Side-chain replacements in a minibinder against a phycobilisome protein

The target was a phycobilisome protein from Cyanobacteriota.

Target sequence: MLSQQLTTQNIDLWQSVVTRELGYIQSRQEFLNSCTDRVAMLQQGLQNPRERGTALRLFFSLNLSERQRLFNDLVSLATVAHADIELCREAILSLPKNWLLANIENSAEEWLTDGTDEEYRRLLELYIKIDHCLTERLAQRALQHEDPDVREAGEDFQNYLKKR

Starting minibinder: MSRLYGEMTPRMQTAFRKYLRRHYRLRREARAVGRRDGGRRARLRDMIRKFARSFVRRASIRFEPDEAAVIKAAVDELMAQ

The two are predicted to dock like this:
């Protein structure tokens, strides 16, 4: 009857969600406990859009040394807009701030050397969540760029920093 | 428009058309540069190459590997012109 909210169809839909979640939890535990090279597997997953979200979610269960080994892969993914960019930024920001400040400019250099306004804006968006002095340095670099779209990115973030 | 464009999904075609718009805008700017500005023309041509590499890399991040391969081939064909 329409007065019953627990229809067979709705119960089946709900149980499918519950069953698949339990299966994922078990597989996640097995992977984290038994995989001999978790970093190599997550590196592979980060390269595939279909697997990338799963790799990023599992990243937070890795130890610090393992997370640091994936840093360059995360920075590469943070240079381009995609569905998982915010989770990628969270993964980067989970690392110790002093370590980030010591390492992020070297990791990003490859993407800035031949970068477009896309890479500059995406990295400026990340940098501002880390440190304002770091961000000012990148904004200044963008302002010296020959591409007016890159200079505009630098102007936008320099102006944002002044208002704060 | 190449045969490779027809092999793209609508989502791929949308991304590729946005890239083409920017690509041809830069080529028009490079052609419009006066002879006294030869350094600027060279820098604009360098920007055209950088945009192509960036777009191909973006495609590899956004699309499945077989889809990204079609986009790369289309960009390579365009850049060979």
């Amino acid at each position: 009857m329409l007065s019953q909210q627990l229809t067979t169809q709705n119960i089946d839909l709900w149980q499918s969600v519950v069953t698949r979640e339990l299966g994922y939890i078990q597989s996640r535990q097995e992977f984290l406990n038994s995989c001999t090279d978790r970093v190599a597997m997550l590196q592979q997953g980060l390269q595939n859009p279909r697997e990338r979200g799963t790799a990023l979610r599992l990243f937070f269960s890795l130890n610090l040394s393992e997370r640091q080994r994936l840093f360059n892969d995360l920075v590469s993914l943070a240079t381009v807009a995609h569905a998982d960019i915010e989770l990628c930024r969270e993964a980067i920001l989970s690392l110790p701030k002093n370590w980030l400040l010591a390492n992020i400019e070297n990791s990003a250099e490859e993407w800035l050397t031949d970068g477009t306004d896309e890479e500059y804006r995406r990295l400026l968006e990340l940098y501002i969540k880390i440190d304002h002095c770091l961000t000012e340095r990148l904004a200044q670099r963008a302002l010296q760029h020959e591409d007016p779209d890159v200079r505009e990115a630098g102007e936008d973030f320099q102006n944002y920093l002044k208002k704060r | 428009m190449s045969r490779l464009y027809g092999e793209m999904t609508p989502r791929m075609q949308t991304a590729f058309r946005k890239y083409l718009r920017r690509h041809y805008r830069l080529r028009r700017e490079a052609r419009a540069v006066g002879r006294r500005d030869g350094g600027r023309r060279a820098r604009l041509r360098d920007m055209i190459r950088k945009f192509a590499r960036s777009f191909v890399r973006r495609a590899s991040i956004r699309f499945e590997p077989d889809e990204a391969a079609v986009i790369k081939a289309a960009v390579d064909e365009l850049m060979a012109q």

All structures here, and every gain, loss or lack of change, were predicted by computation rather than measured.

1. The first round made the replacements S54Y and F63I in the starting binder, the initial parent. S54 had hydrogen-bonded to target E119, while F63, in a loop, had grazed target P49. The pair was expected to hurt badly. No reliable binding arrangement emerged; tyrosine may have been too bulky for the serine's place, though neither replacement was tested alone.

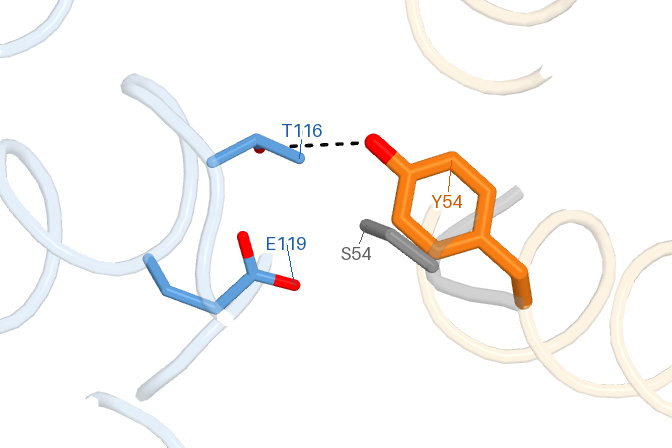
Binder S54Y beside target T116 and E119, with the old side chain gray, the new one orange and target residues blue. Here and below, any dashes link polar atoms that lie close in one sampled model; the discussion ignores those that don't recur across predictions.

2. R57H and I61Q changed the binder's third helix. R57 had hydrogen-bonded to the target's T79 and S76 backbone, rested against W111 and formed a salt bridge with E119. I61 had nestled against target L77, V80 and H82, its backbone hydrogen-bonding to R52. A far weaker binder was expected. It could not be placed with confidence, perhaps because histidine lacked arginine's reach and glutamine suited the hydrophobic patch poorly.

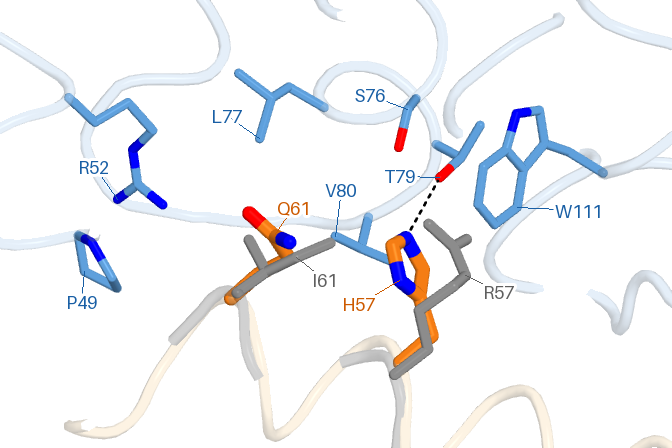
Binder R57H and I61Q with target R52, L77, T79, V80 and W111.

3. A42R replaced a third-helix alanine that had no lasting contact with the target. It was expected to make little difference, and the parent was kept. The arginine found no steady partner either, which probably left its charge unused.

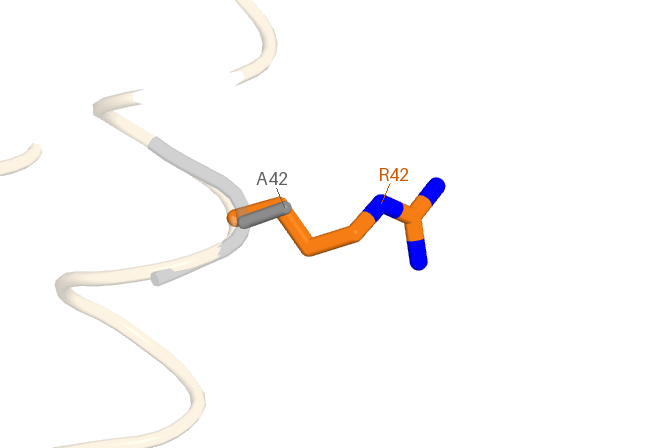
Binder A42R, with no target residue near enough to draw.

4. F51I and R57K came together. Binder F51 had lain against target T116, and R57 had engaged target S76, T79, W111 and E119. These replacements were expected to hurt greatly. The modelled complex was too uncertain to give contacts, so the cause remained open, but keeping a positive charge at binder position 57 had not protected this variant.

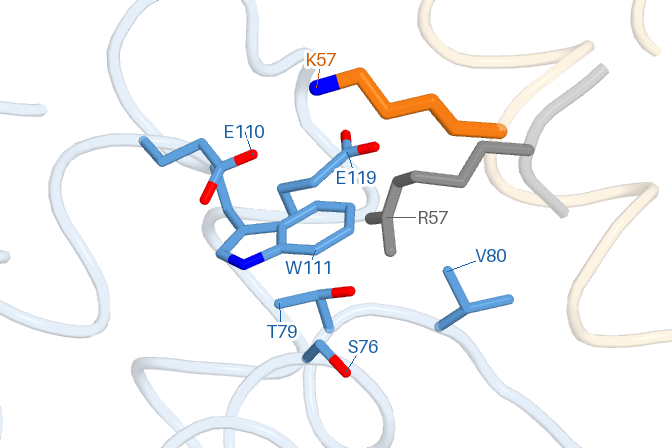
Binder R57K among target S76, T79, W111 and E119.

5. R57Q changed the same arginine, while E64G replaced a loop residue that had brushed target N48 and R50. The variant was expected to be a much weaker binder. Q57 held no steady contact, and G64 only skimmed target P49. Binder I61 lost target H82, while binder R58 gained a salt bridge to target E119, apparently too little to offset the losses.

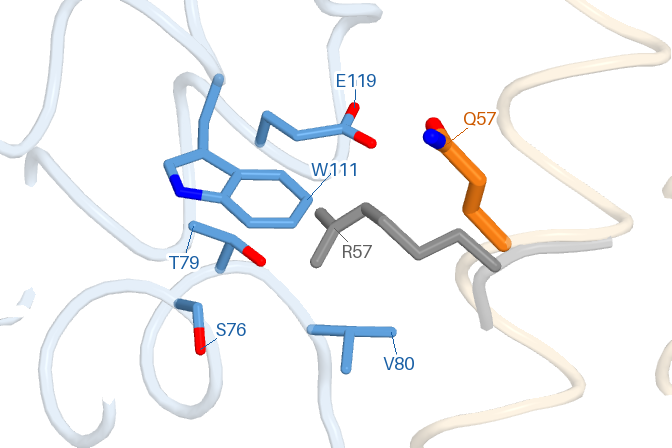
Binder R57Q with target S76, T79, W111 and E119.

6. V33A altered a second-helix residue with no regular target contact, and F51H altered the ring lying against target T116. Together they were expected to help, and the variant became the parent. A33 made no steady contact and H51 met target T116 only lightly, so the contacts did not explain the gain.

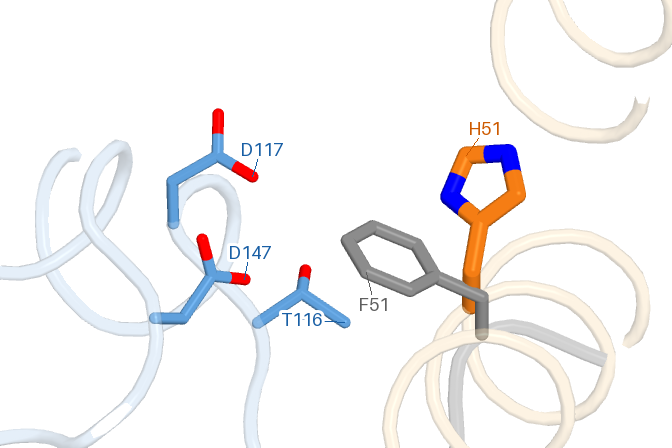
Binder F51H near target T116, D117 and D147.

7. R57K alone replaced the arginine that linked target T79, W111 and E119. It was expected to hurt severely and was dropped. Lysine still leaned on target W111 but made neither the hydrogen bonds nor the salt bridge. Arginine's longer side chain ends in a flat group that can serve several partners at once, a geometry this site probably required.

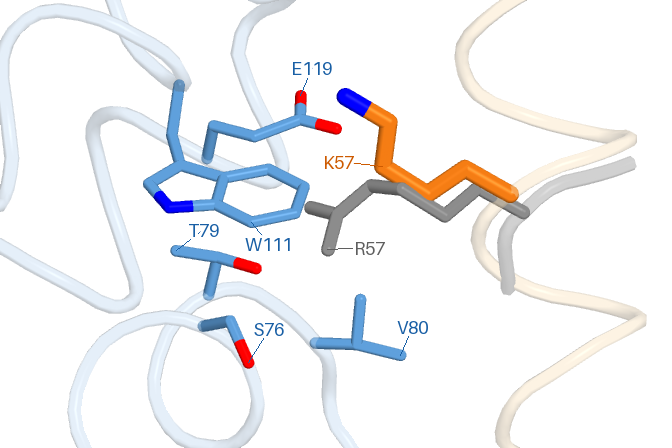
Binder R57K beside target T79, V80, W111 and E119.

8. H51Y replaced the histidine that grazed target T116, and L78V shortened a fourth-helix residue without a steady target partner. A stronger binder was expected, and both replacements passed into the parent. Y51 settled against target T116 and binder R62 against target V80, although binder R57 lost its bond to the target's S76 backbone. The larger ring plausibly fitted better, but its effect could not be separated from that of L78V.

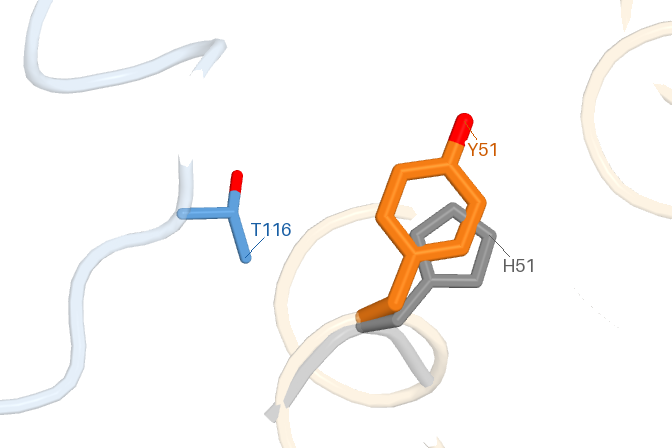
Binder H51Y next to target T116.

9. R53K and R57Q replaced arginines that had, respectively, brushed target D114 and engaged target T79, W111 and E119. This variant was expected to bind far more weakly than the parent. Binder K53 and R49 formed salt bridges with target D114 as binder K50 lost its own; binder S54 gained a hydrogen bond to target T116, and binder R62 left target H82. Q57 retained only target W111, and its missing polar contacts probably outweighed the gains.

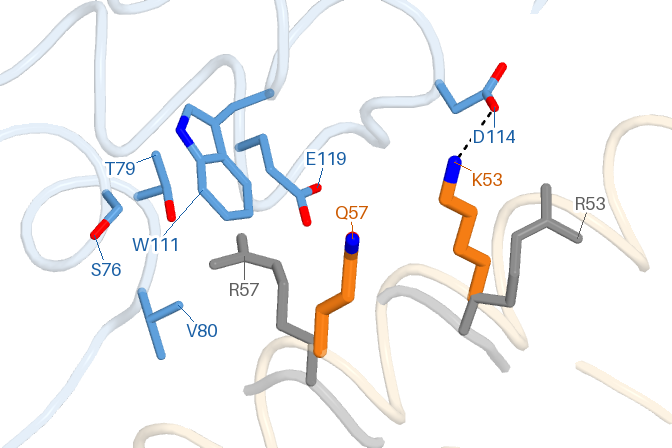
Binder R53K and R57Q with target T79, W111, D114 and E119.

10. K50N replaced a third-helix lysine that had lain against target D114 and formed salt bridges with it and E146. Binding was expected to stay about level, so the parent stood. N50 still touched target D114, binder R43 gained a salt bridge to target E146, and binder D46 no longer sat near that like charge. The lysine's charge therefore seemed dispensable.

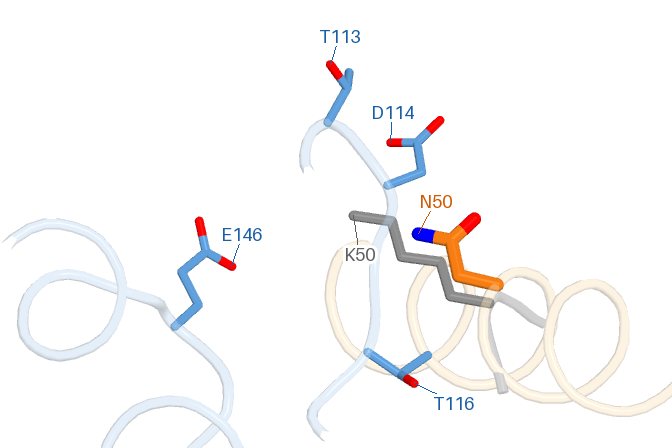
Binder K50N near target T113, D114, T116 and E146.

11. R22K changed a second-helix arginine that had paired with target D117 and D149. The replacement was expected to help and was carried forward. K22 kept those salt bridges and added target D147, while target E146 gained a salt bridge from binder R43 and contact with binder M47. The more compact lysine may have fitted this acidic cluster better.

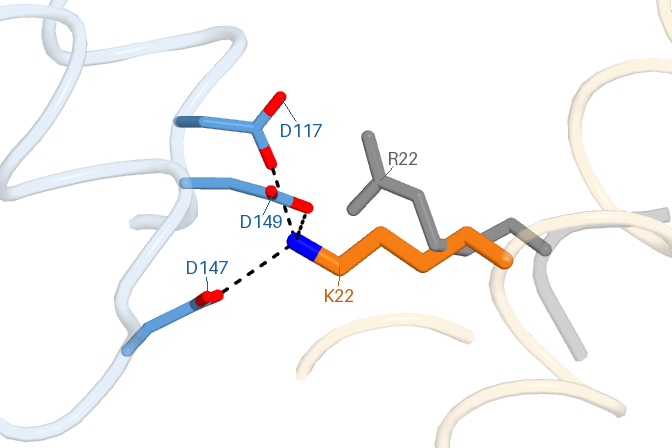
Binder R22K with target D117, D147 and D149.

12. M47Y replaced a third-helix methionine resting on target E146 and D147. It was expected neither to help nor to hurt appreciably, and was not kept. Tyrosine lay against target T116, H145 and D147 and hydrogen-bonded to D147, apparently trading one adequate set of contacts for another.

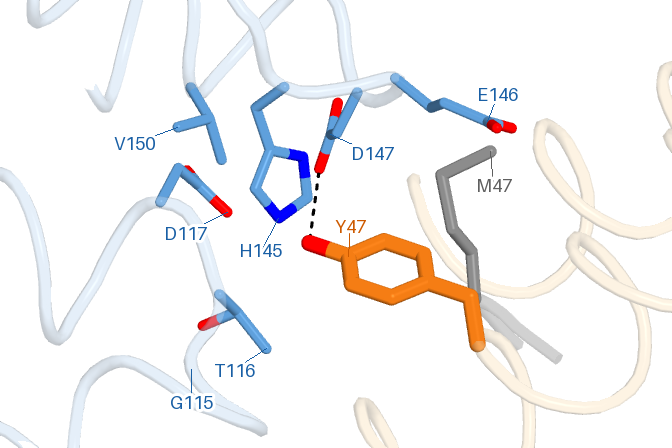
Binder M47Y among target T116, H145, E146 and D147.

13. Y51H and R57K changed the ring on target T116 and the arginine on target T79, W111 and E119. The result was expected to be a weaker binder. H51 scarcely reached target T116, K57 kept only target W111, and binder R43 lost target E146. Given round 7, the lysine probably contributed, while the histidine's share was unclear.

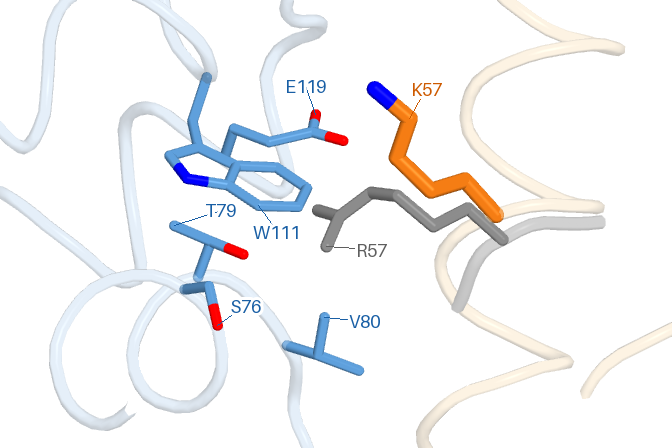
Binder R57K near target S76, T79, W111 and E119.

14. R25F replaced a second-helix arginine paired with target D149, and R57E reversed the charge facing target T79, W111 and E119. The combination was expected to hurt heavily. No trustworthy complex was predicted. Glutamate would probably repel target E119, and phenylalanine could not form a salt bridge, but the two effects were not separated.

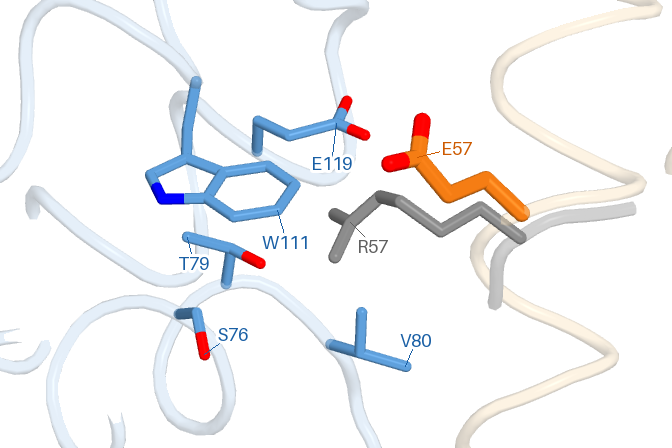
Binder R57E with target S76, T79, W111 and E119.

15. K50Y replaced the lysine that, in this parent, lay against target D114 and formed a salt bridge with it. Essentially unchanged binding was expected, and the parent remained. Tyrosine kept the contact without the salt bridge, as asparagine had, again suggesting that charge mattered little here.

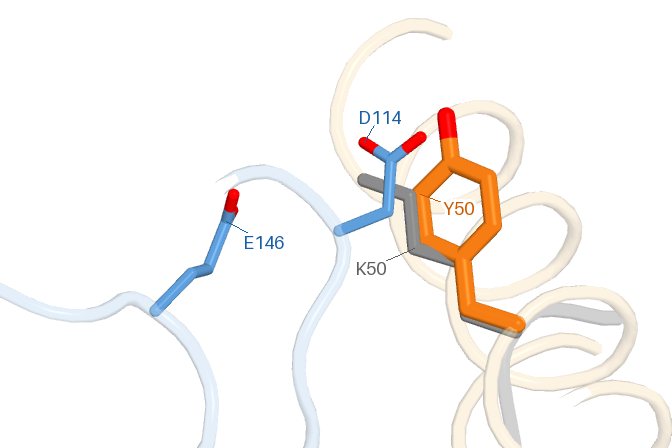
Binder K50Y beside target D114 and E146.

16. R57G removed the side chain that met target T79, W111 and E119. A far weaker binder was expected, and the variant was set aside. Glycine made no lasting contact, binder K18 lost its salt bridge to target E118, and binder R43 stopped resting on target E146. The vacated site was the likely cause, perhaps compounded by glycine's tendency to loosen helices.

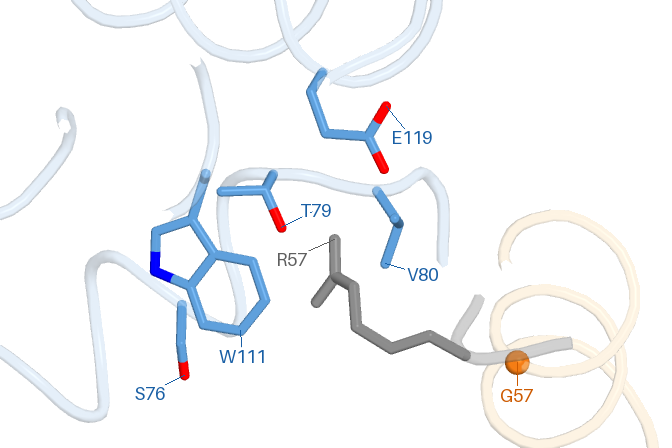
Binder R57G among target S76, T79, W111 and E119.

The best design overall came from round 11. It differed from the start by R22K, V33A, F51Y and L78V, and was expected to be a far stronger binder.

Its sequence: MSRLYGEMTPRMQTAFRKYLRKHYRLRREARAAGRRDGGRRARLRDMIRKYARSFVRRASIRFEPDEAAVIKAAVDEVMAQ

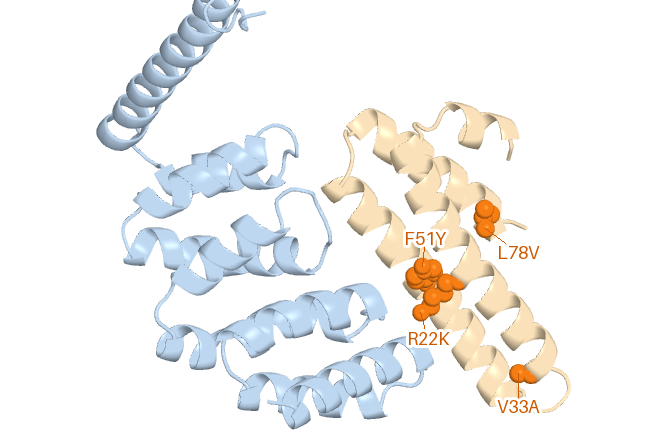
The whole final complex, with the target pale blue, the binder pale orange and side chains that differ from the start as orange spheres.

The predictions favored a binder that met this target's acidic surface with well-placed positive charges. The clearest preference was arginine at binder position 57, against target T79, W111 and E119. Lysine and glycine there were each expected to hurt greatly, as were paired replacements containing histidine, glutamine or glutamate. At binder position 22, by contrast, lysine was favored over arginine beside target D117, D147 and D149.

The best model also set an aromatic Y51 on target T116, a small polar S54 by target E119, a hydrophobic I61 on target L77, V80 and H82, and a positive R25 by target D149. Those binder positions were changed only in pairs, so their preferences were less certain. Binder positions 42, 47 and 50 tolerated the replacements tried. Above all, the predictions argued against giving up R57, or assuming that side chains of equal charge were interchangeable.